A binder for this Pseudomonas Sel1 repeat family protein faces a mixed chemical problem. The largely helical site sets tryptophan, valine and leucine side chains among arginines and acidic residues, and covering the greasy groups risks stripping water from the charged ones.

Target sequence: MRVAEWLLDSPRLSDSHNAKHLAGRLLKQPAREGVVAAQSRLGQLMCRECGNARDRRIGQDLLRSAARAGDRRAQQELGLIDD

Starting antibody Fv: VH: QVQLVQSGAEVKKPGSSVKVSCKASGGFYDDDLISWVRQAPGQGLEWMGWILPHYNIINYAQKFQGRVIITADESSNTAYMELNSLKSEDTAVYYCAKIEFYYDYSRGGGPVPFFGIWGQGTMVTVSS VL: DIVLTQTPLSLPVSLGDQASISCRSSQSLVNSYGNNFLHWYLQKPGQSPKLLIYKASSRASGVPDRFSGSGSGTDFTLKISRVEAEDLGVYFCSQTYNPFALTFGAGTKLELK

Modelled complex:
Amino acid sequence: MRVAEWLLDSPRLSDSHNAKHLAGRLLKQPAREGVVAAQSRLGQLMCRECGNARDRRIGQDLLRSAARAGDRRAQQELGLIDD
Amino acid sequence: QVQLVQSGAEVKKPGSSVKVSCKASGGFYDDDLISWVRQAPGQGLEWMGWILPHYNIINYAQKFQGRVIITADESSNTAYMELNSLKSEDTAVYYCAKIEFYYDYSRGGGPVPFFGIWGQGTMVTVSS
Amino acid sequence: DIVLTQTPLSLPVSLGDQASISCRSSQSLVNSYGNNFLHWYLQKPGQSPKLLIYKASSRASGVPDRFSGSGSGTDFTLKISRVEAEDLGVYFCSQTYNPFALTFGAGTKLELK
Repeated sequence: MRVAEWLLDSPRLSDSHNAKHLAGRLLKQPAREGVVAAQSRLGQLMCRECGNARDRRIGQDLLRSAARAGDRRAQQELGLIDD
Repeated sequence: QVQLVQSGAEVKKPGSSVKVSCKASGGFYDDDLISWVRQAPGQGLEWMGWILPHYNIINYAQKFQGRVIITADESSNTAYMELNSLKSEDTAVYYCAKIEFYYDYSRGGGPVPFFGIWGQGTMVTVSS
Repeated sequence: DIVLTQTPLSLPVSLGDQASISCRSSQSLVNSYGNNFLHWYLQKPGQSPKLLIYKASSRASGVPDRFSGSGSGTDFTLKISRVEAEDLGVYFCSQTYNPFALTFGAGTKLELK
């Protein structure tokens, strides 16, 4: 989690393909284990960076799971953003 | 408390390779991040790269890309740095260090990493 | 890469003096949450570097309060209010803002006049 957050939360690196790819690799196991923050971050990555509908669907399912657990990031992503 | 213990000093000829080891006395936890940093005599510090041993995820500094190989063996709790095609300017003390993270929970910011625990250093001398 | 420029490179002092060391970054090191990814280390002769200050101004455990860090963004300062003999050595600033290119300042040697 902490290394993935370091890779993603730097404003300069938030658009880096390499940073997002490495963060995605690091988030898979925590998300599988039910870590809500990992499900939220991985779900967001998959929905925003998806190359196909399968990845988008998996990302949405991760976001829904995190949102039901009370994660505010996932709730915002799902509908969700007040502009 | 984790300690990082490095292999002993080495004398190498130009064109050869060196492999320095770094053993973590408490082992590697899932998100432990081991970095390699060198210091030529009388000079400053240069970051060489880092590894996440548990995930085998590695990142190299651009200057060393193609000459450095960083690995880890979780079963022996040891990280390794191998530097190839040695030149006299590669004469330096080579350190391993564990990256530690601070999280400011009250501000909600992400983690802030820094070099926390350092190995004792390994002198590598490259001479004819 | 993010360049860290330390001044001075050599700082001769008498024991009991105040000392001030500057680190200037070529890019901002503060994130949107206000956290500075700038850290200070002391390397005594023959030893590994040791953390003094992390996040620009937070003292590491066991570091005396005569050490203080300040600054944000691009300009940072380490101050020693009253130099003691065990404070002699080389001081480095370090940034961890870029996970793919960690860099250090060139160092400031604190030495007796």

Binder residues are labelled heavy or light and numbered sequentially along each chain; all others are the target's. Every structure and shift in binding here comes from computation, not measurement.

Problem. Light Asn98, in CDR-L3, only grazes target Arg12 and Leu13. What consequence does N98T have for binding?

Solution. Essentially none is predicted, so the starting design stays. Threonine finds no lasting contact, suggesting that one small polar group offers as little here as the other.

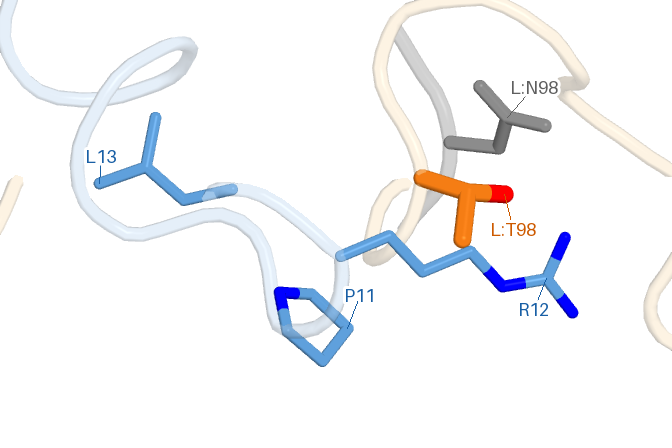
Light N98T beside target Pro11, Arg12 and Leu13, with the old side chain gray, the new one orange and target residues blue. Dashes in these pictures mark polar contacts in a single prediction; the discussion ignores those that don't recur across predictions.

Problem. Heavy Leu52, in CDR-H2, rests on target Val3 and Leu26, while heavy Phe101, in CDR-H3, covers Arg2, Val3 and Trp6. Is binding diminished in the L52F/F101V design?

Solution. Yes, predicted binding falls, and the pair is dropped. No reliable bound structure emerges. Crowding by the added ring and loss of the existing one are both plausible causes.

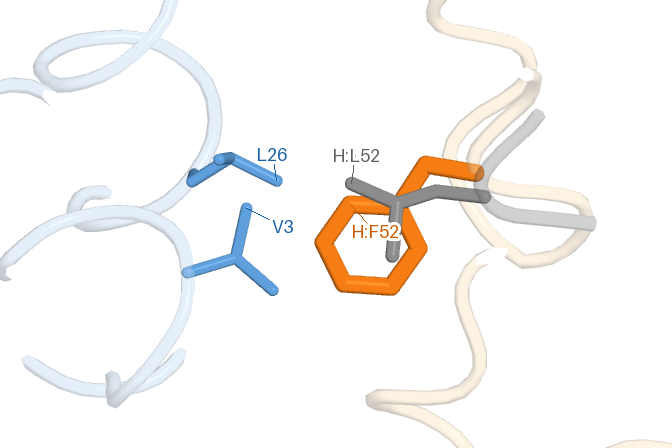
Heavy L52F with target Val3 and Leu26.

Problem. Heavy Pro113, in CDR-H3, lies against target Trp6. Does P113A make a weaker binder?

Solution. Not weaker, just about equivalent in the prediction, and it is not kept. Alanine still meets Trp6, so the proline ring seems dispensable.

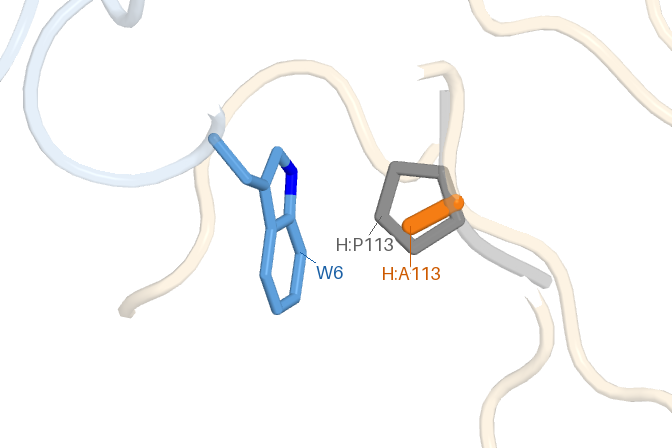
Heavy P113A with target Trp6.

Problem. Heavy Leu33, in CDR-H1, touches target Val3 and Trp6. Is binding up, down or flat after L33V?

Solution. Flat, as computed, and leucine stays. The shorter valine loses Trp6 and only brushes Val3, but heavy Trp50 now meets Trp6, which may compensate.

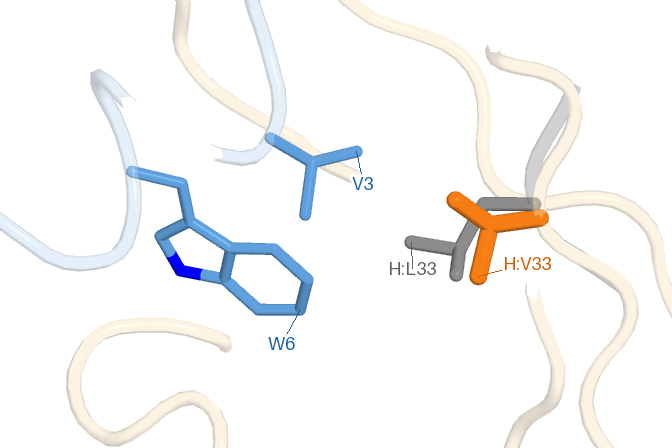
Heavy L33V with target Val3 and Trp6.

Problem. Heavy Phe101 sits against target Arg2, Val3 and Trp6. What does F101W do to binding?

Solution. Predicted binding is about unchanged, so phenylalanine remains. Tryptophan reaches the same three residues, and its larger ring system apparently adds nothing useful.

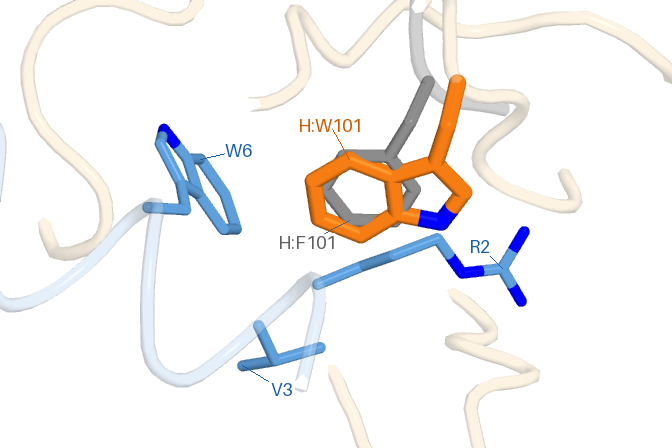
Heavy F101W with target Arg2, Val3 and Trp6.

Problem. Light Phe100, in CDR-L3, nestles among target Leu7, Leu13, Asn18, Ala19 and Leu22. Is binding diminished by F100Y?

Solution. No, modelled binding holds level, and the change is left out. Tyrosine hydrogen-bonds to the Ala19 backbone and keeps every neighbor except Asn18. The new bond may merely repay the cost of taking a hydroxyl out of water.

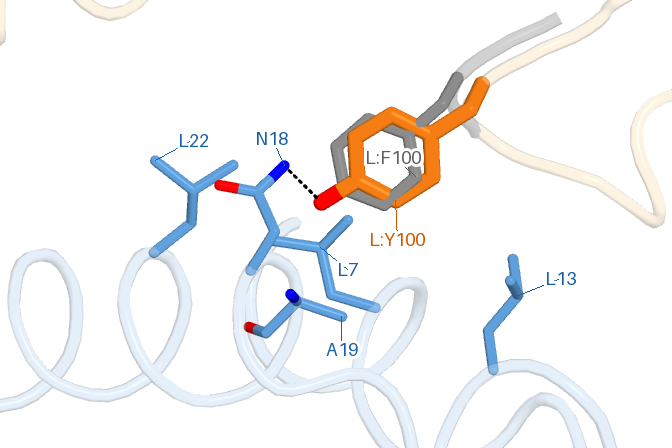
Light F100Y with target Leu7, Leu13, Asn18, Ala19 and Leu22.

Problem. Heavy Pro113 touches target Trp6, whereas light Ser58, in CDR-L2, has no stable target contact. Does heavy P113A/light S58E weaken the binder?

Solution. It is predicted to be roughly equivalent, and neither change is kept. Alanine again preserves the Trp6 contact, and the glutamate finds no partner, which probably explains why its charge matters little.

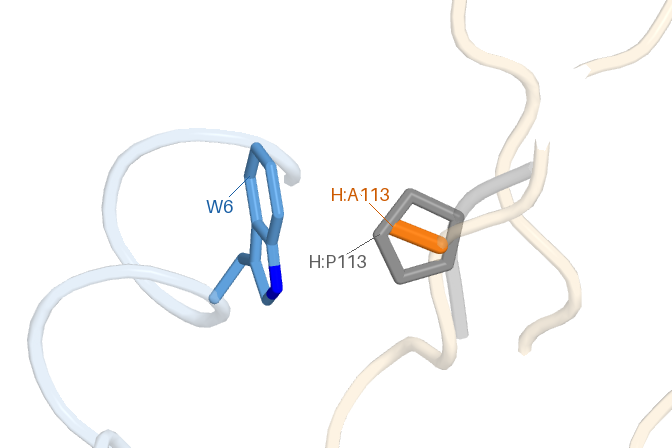
Heavy P113A beside target Trp6.

Problem. Heavy Phe101 covers target Arg2, Val3 and Trp6, and light Asn98 skims Arg12 and Leu13. Up, down or flat: binding after heavy F101G/light N98R?

Solution. Down in the prediction, so the starting design stands. The complex is too uncertain to assign contacts. Glycine removes an aromatic surface and may loosen the loop, while the new arginine might repel target Arg12; either could be responsible.

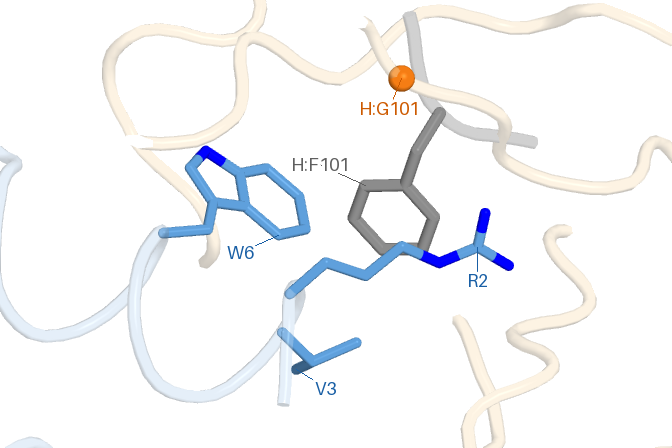
Heavy F101G with target Arg2, Val3 and Trp6.

Problem. Heavy Tyr103, in CDR-H3, makes no consistent target contact, and light Tyr97, in CDR-L3, leans on Pro11 and Arg12. What consequence does heavy Y103W/light Y97R have?

Solution. Predicted binding becomes stronger, making this the best design so far, and both changes carry forward. Heavy Trp103 lies against target Met1, Arg2 and Glu5. Light Arg97 forms a salt bridge with Asp9 and a hydrogen bond to its backbone. Light Asn31 also gains packing and a hydrogen bond with Asp9, and heavy Pro111 reaches Trp6. Broader coverage and charge pairing could both help, but their shares cannot be separated.

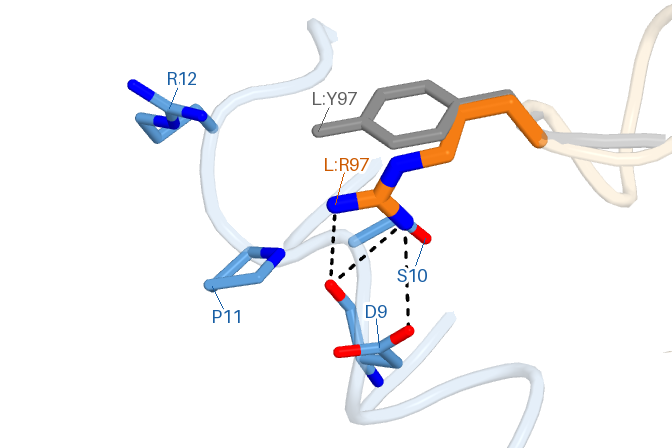
Light Y97R with target Asp9, Ser10, Pro11 and Arg12.

Problem. In this new background, heavy Leu33 still touches target Val3 and Trp6. Is binding diminished by L33M?

Solution. No, it is predicted to be enhanced, and methionine joins the best design so far. Its partners are the same, so the contacts alone do not explain the gain. Perhaps a flexible, unbranched chain fits them more closely than leucine or valine.

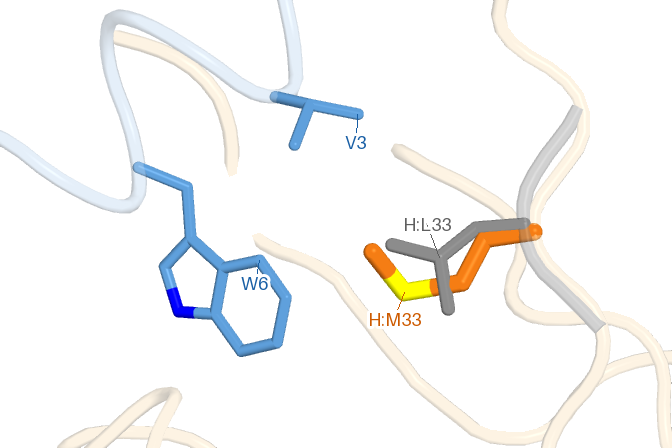
Heavy L33M with target Val3 and Trp6.

Problem. Heavy Met33 meets target Val3 and Trp6, while light Asn31, in CDR-L1, touches and hydrogen-bonds to Asp9. Does heavy M33Y/light N31Y make a weaker binder?

Solution. Yes, a far weaker one by prediction, and both changes are discarded. The binder can no longer be placed with confidence. A rigid ring may not fit where methionine does, or replacing the asparagine may disrupt the bonds around Asp9.

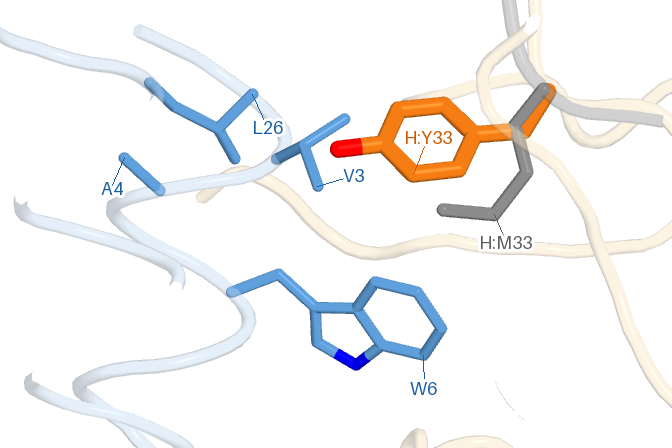
Heavy M33Y laid onto the earlier design's pose, with target Val3, Ala4, Trp6 and Leu26.

Problem. Heavy Trp50, in CDR-H2, contacts target Leu7 in the best design so far. Does binding go up, go down or stay flat after W50L?

Solution. It stays flat in the model, and tryptophan is retained. Leucine loses hold of the target, but heavy Asp31 gains hydrogen bonds to the backbone of Arg2 and Val3, possibly offsetting the loss.

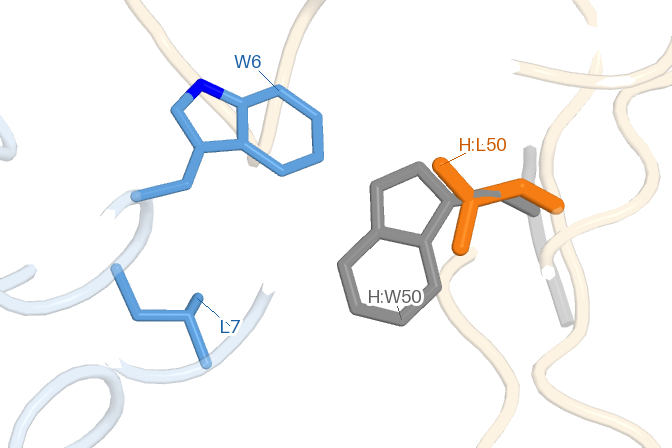
Heavy W50L with target Trp6 and Leu7.

Problem. Light Asn98 now makes only glancing contact with target Ser10, Pro11, Arg12 and Asp15. How does N98H affect binding?

Solution. Computed binding becomes stronger, and the change is kept. Histidine settles against Pro11 and Arg12. Its flat ring probably offers this target loop more surface than asparagine does, or than threonine does in the starting design.

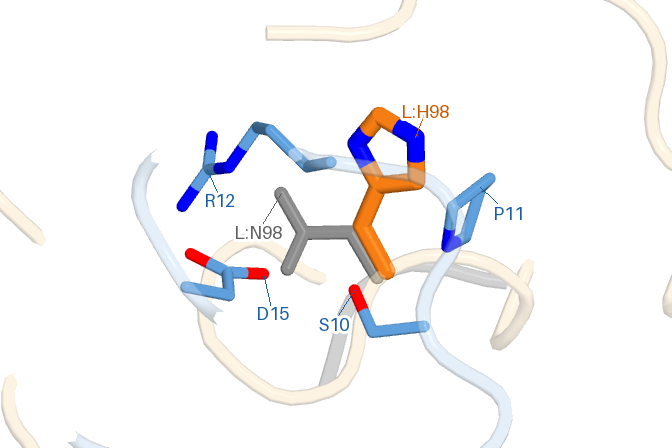
Light N98H with target Ser10, Pro11, Arg12 and Asp15.

Problem. Light Phe100 now lies among target Leu7, Asp15, Asn18, Ala19 and Leu22. Is binding diminished in the F100L design?

Solution. Yes, predicted binding drops sharply, so phenylalanine stays. Leucine keeps Asp15, Asn18 and Ala19 but misses both target leucines. Heavy Trp50 also loses Leu7, and heavy Ile57 loses Leu22. Since tyrosine is tolerated, spanning this hydrophobic patch seems to take an aromatic ring.

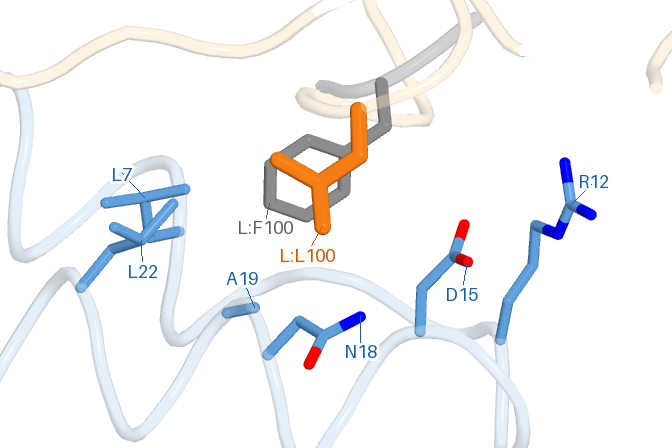
Light F100L with target Leu7, Arg12, Asp15, Asn18, Ala19 and Leu22.

Problem. Heavy Phe101 still covers target Arg2, Val3 and Trp6. Does F101L make the binder weaker?

Solution. Yes, weaker as modelled, and the change is rejected. Leucine holds Arg2 and Val3 but loses Trp6, and heavy Trp103 loses Met1. A new hydrogen bond from heavy Asn59 to Asn18 apparently cannot compensate. With tryptophan tolerated here, the likely requirement is a ring that reaches Trp6.

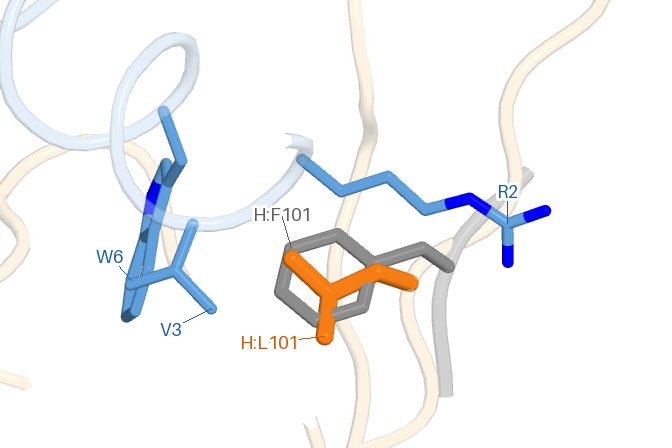
Heavy F101L with target Arg2, Val3 and Trp6.

The best design overall combines heavy L33M/Y103W with light Y97R/N98H. It is predicted to bind far better than the start, with moderate confidence in the modelled interface.

Final sequence: VH: QVQLVQSGAEVKKPGSSVKVSCKASGGFYDDDMISWVRQAPGQGLEWMGWILPHYNIINYAQKFQGRVIITADESSNTAYMELNSLKSEDTAVYYCAKIEFYWDYSRGGGPVPFFGIWGQGTMVTVSS VL: DIVLTQTPLSLPVSLGDQASISCRSSQSLVNSYGNNFLHWYLQKPGQSPKLLIYKASSRASGVPDRFSGSGSGTDFTLKISRVEAEDLGVYFCSQTRHPFALTFGAGTKLELK

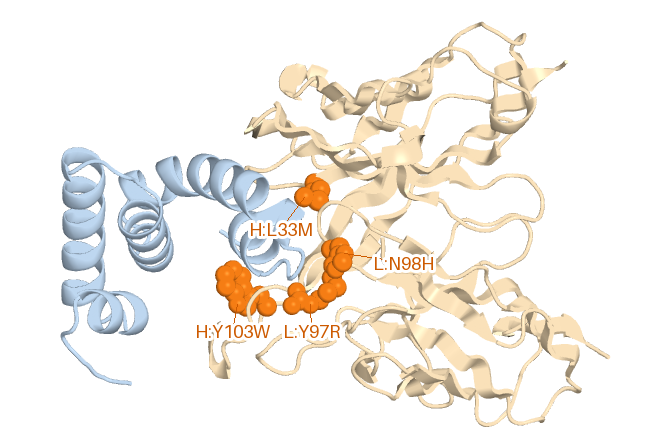
The whole final complex, with the target pale blue, the binder pale orange and side chains that differ from the start as orange spheres.

For this target, the predictions favor a hydrophobic center built on two aromatic rings: heavy 101 against target Val3 and Trp6, and light 100 against Leu7 and Leu22. They prefer flexible methionine at heavy 33 and histidine at light 98, beside Pro11 and Arg12. Heavy Trp103 over the target's N-terminus and light Arg97 at Asp9 are favored as a pair. In the final model, heavy Asp31 and Asp32 also balance the charge of target Arg2, and light Asp1 that of Arg12.

The predictions argue against shrinking either central ring to leucine and, as a combination, against tyrosines at heavy 33 and light 31. Enlarging the central rings or adding charge away from the interface brings no expected gain.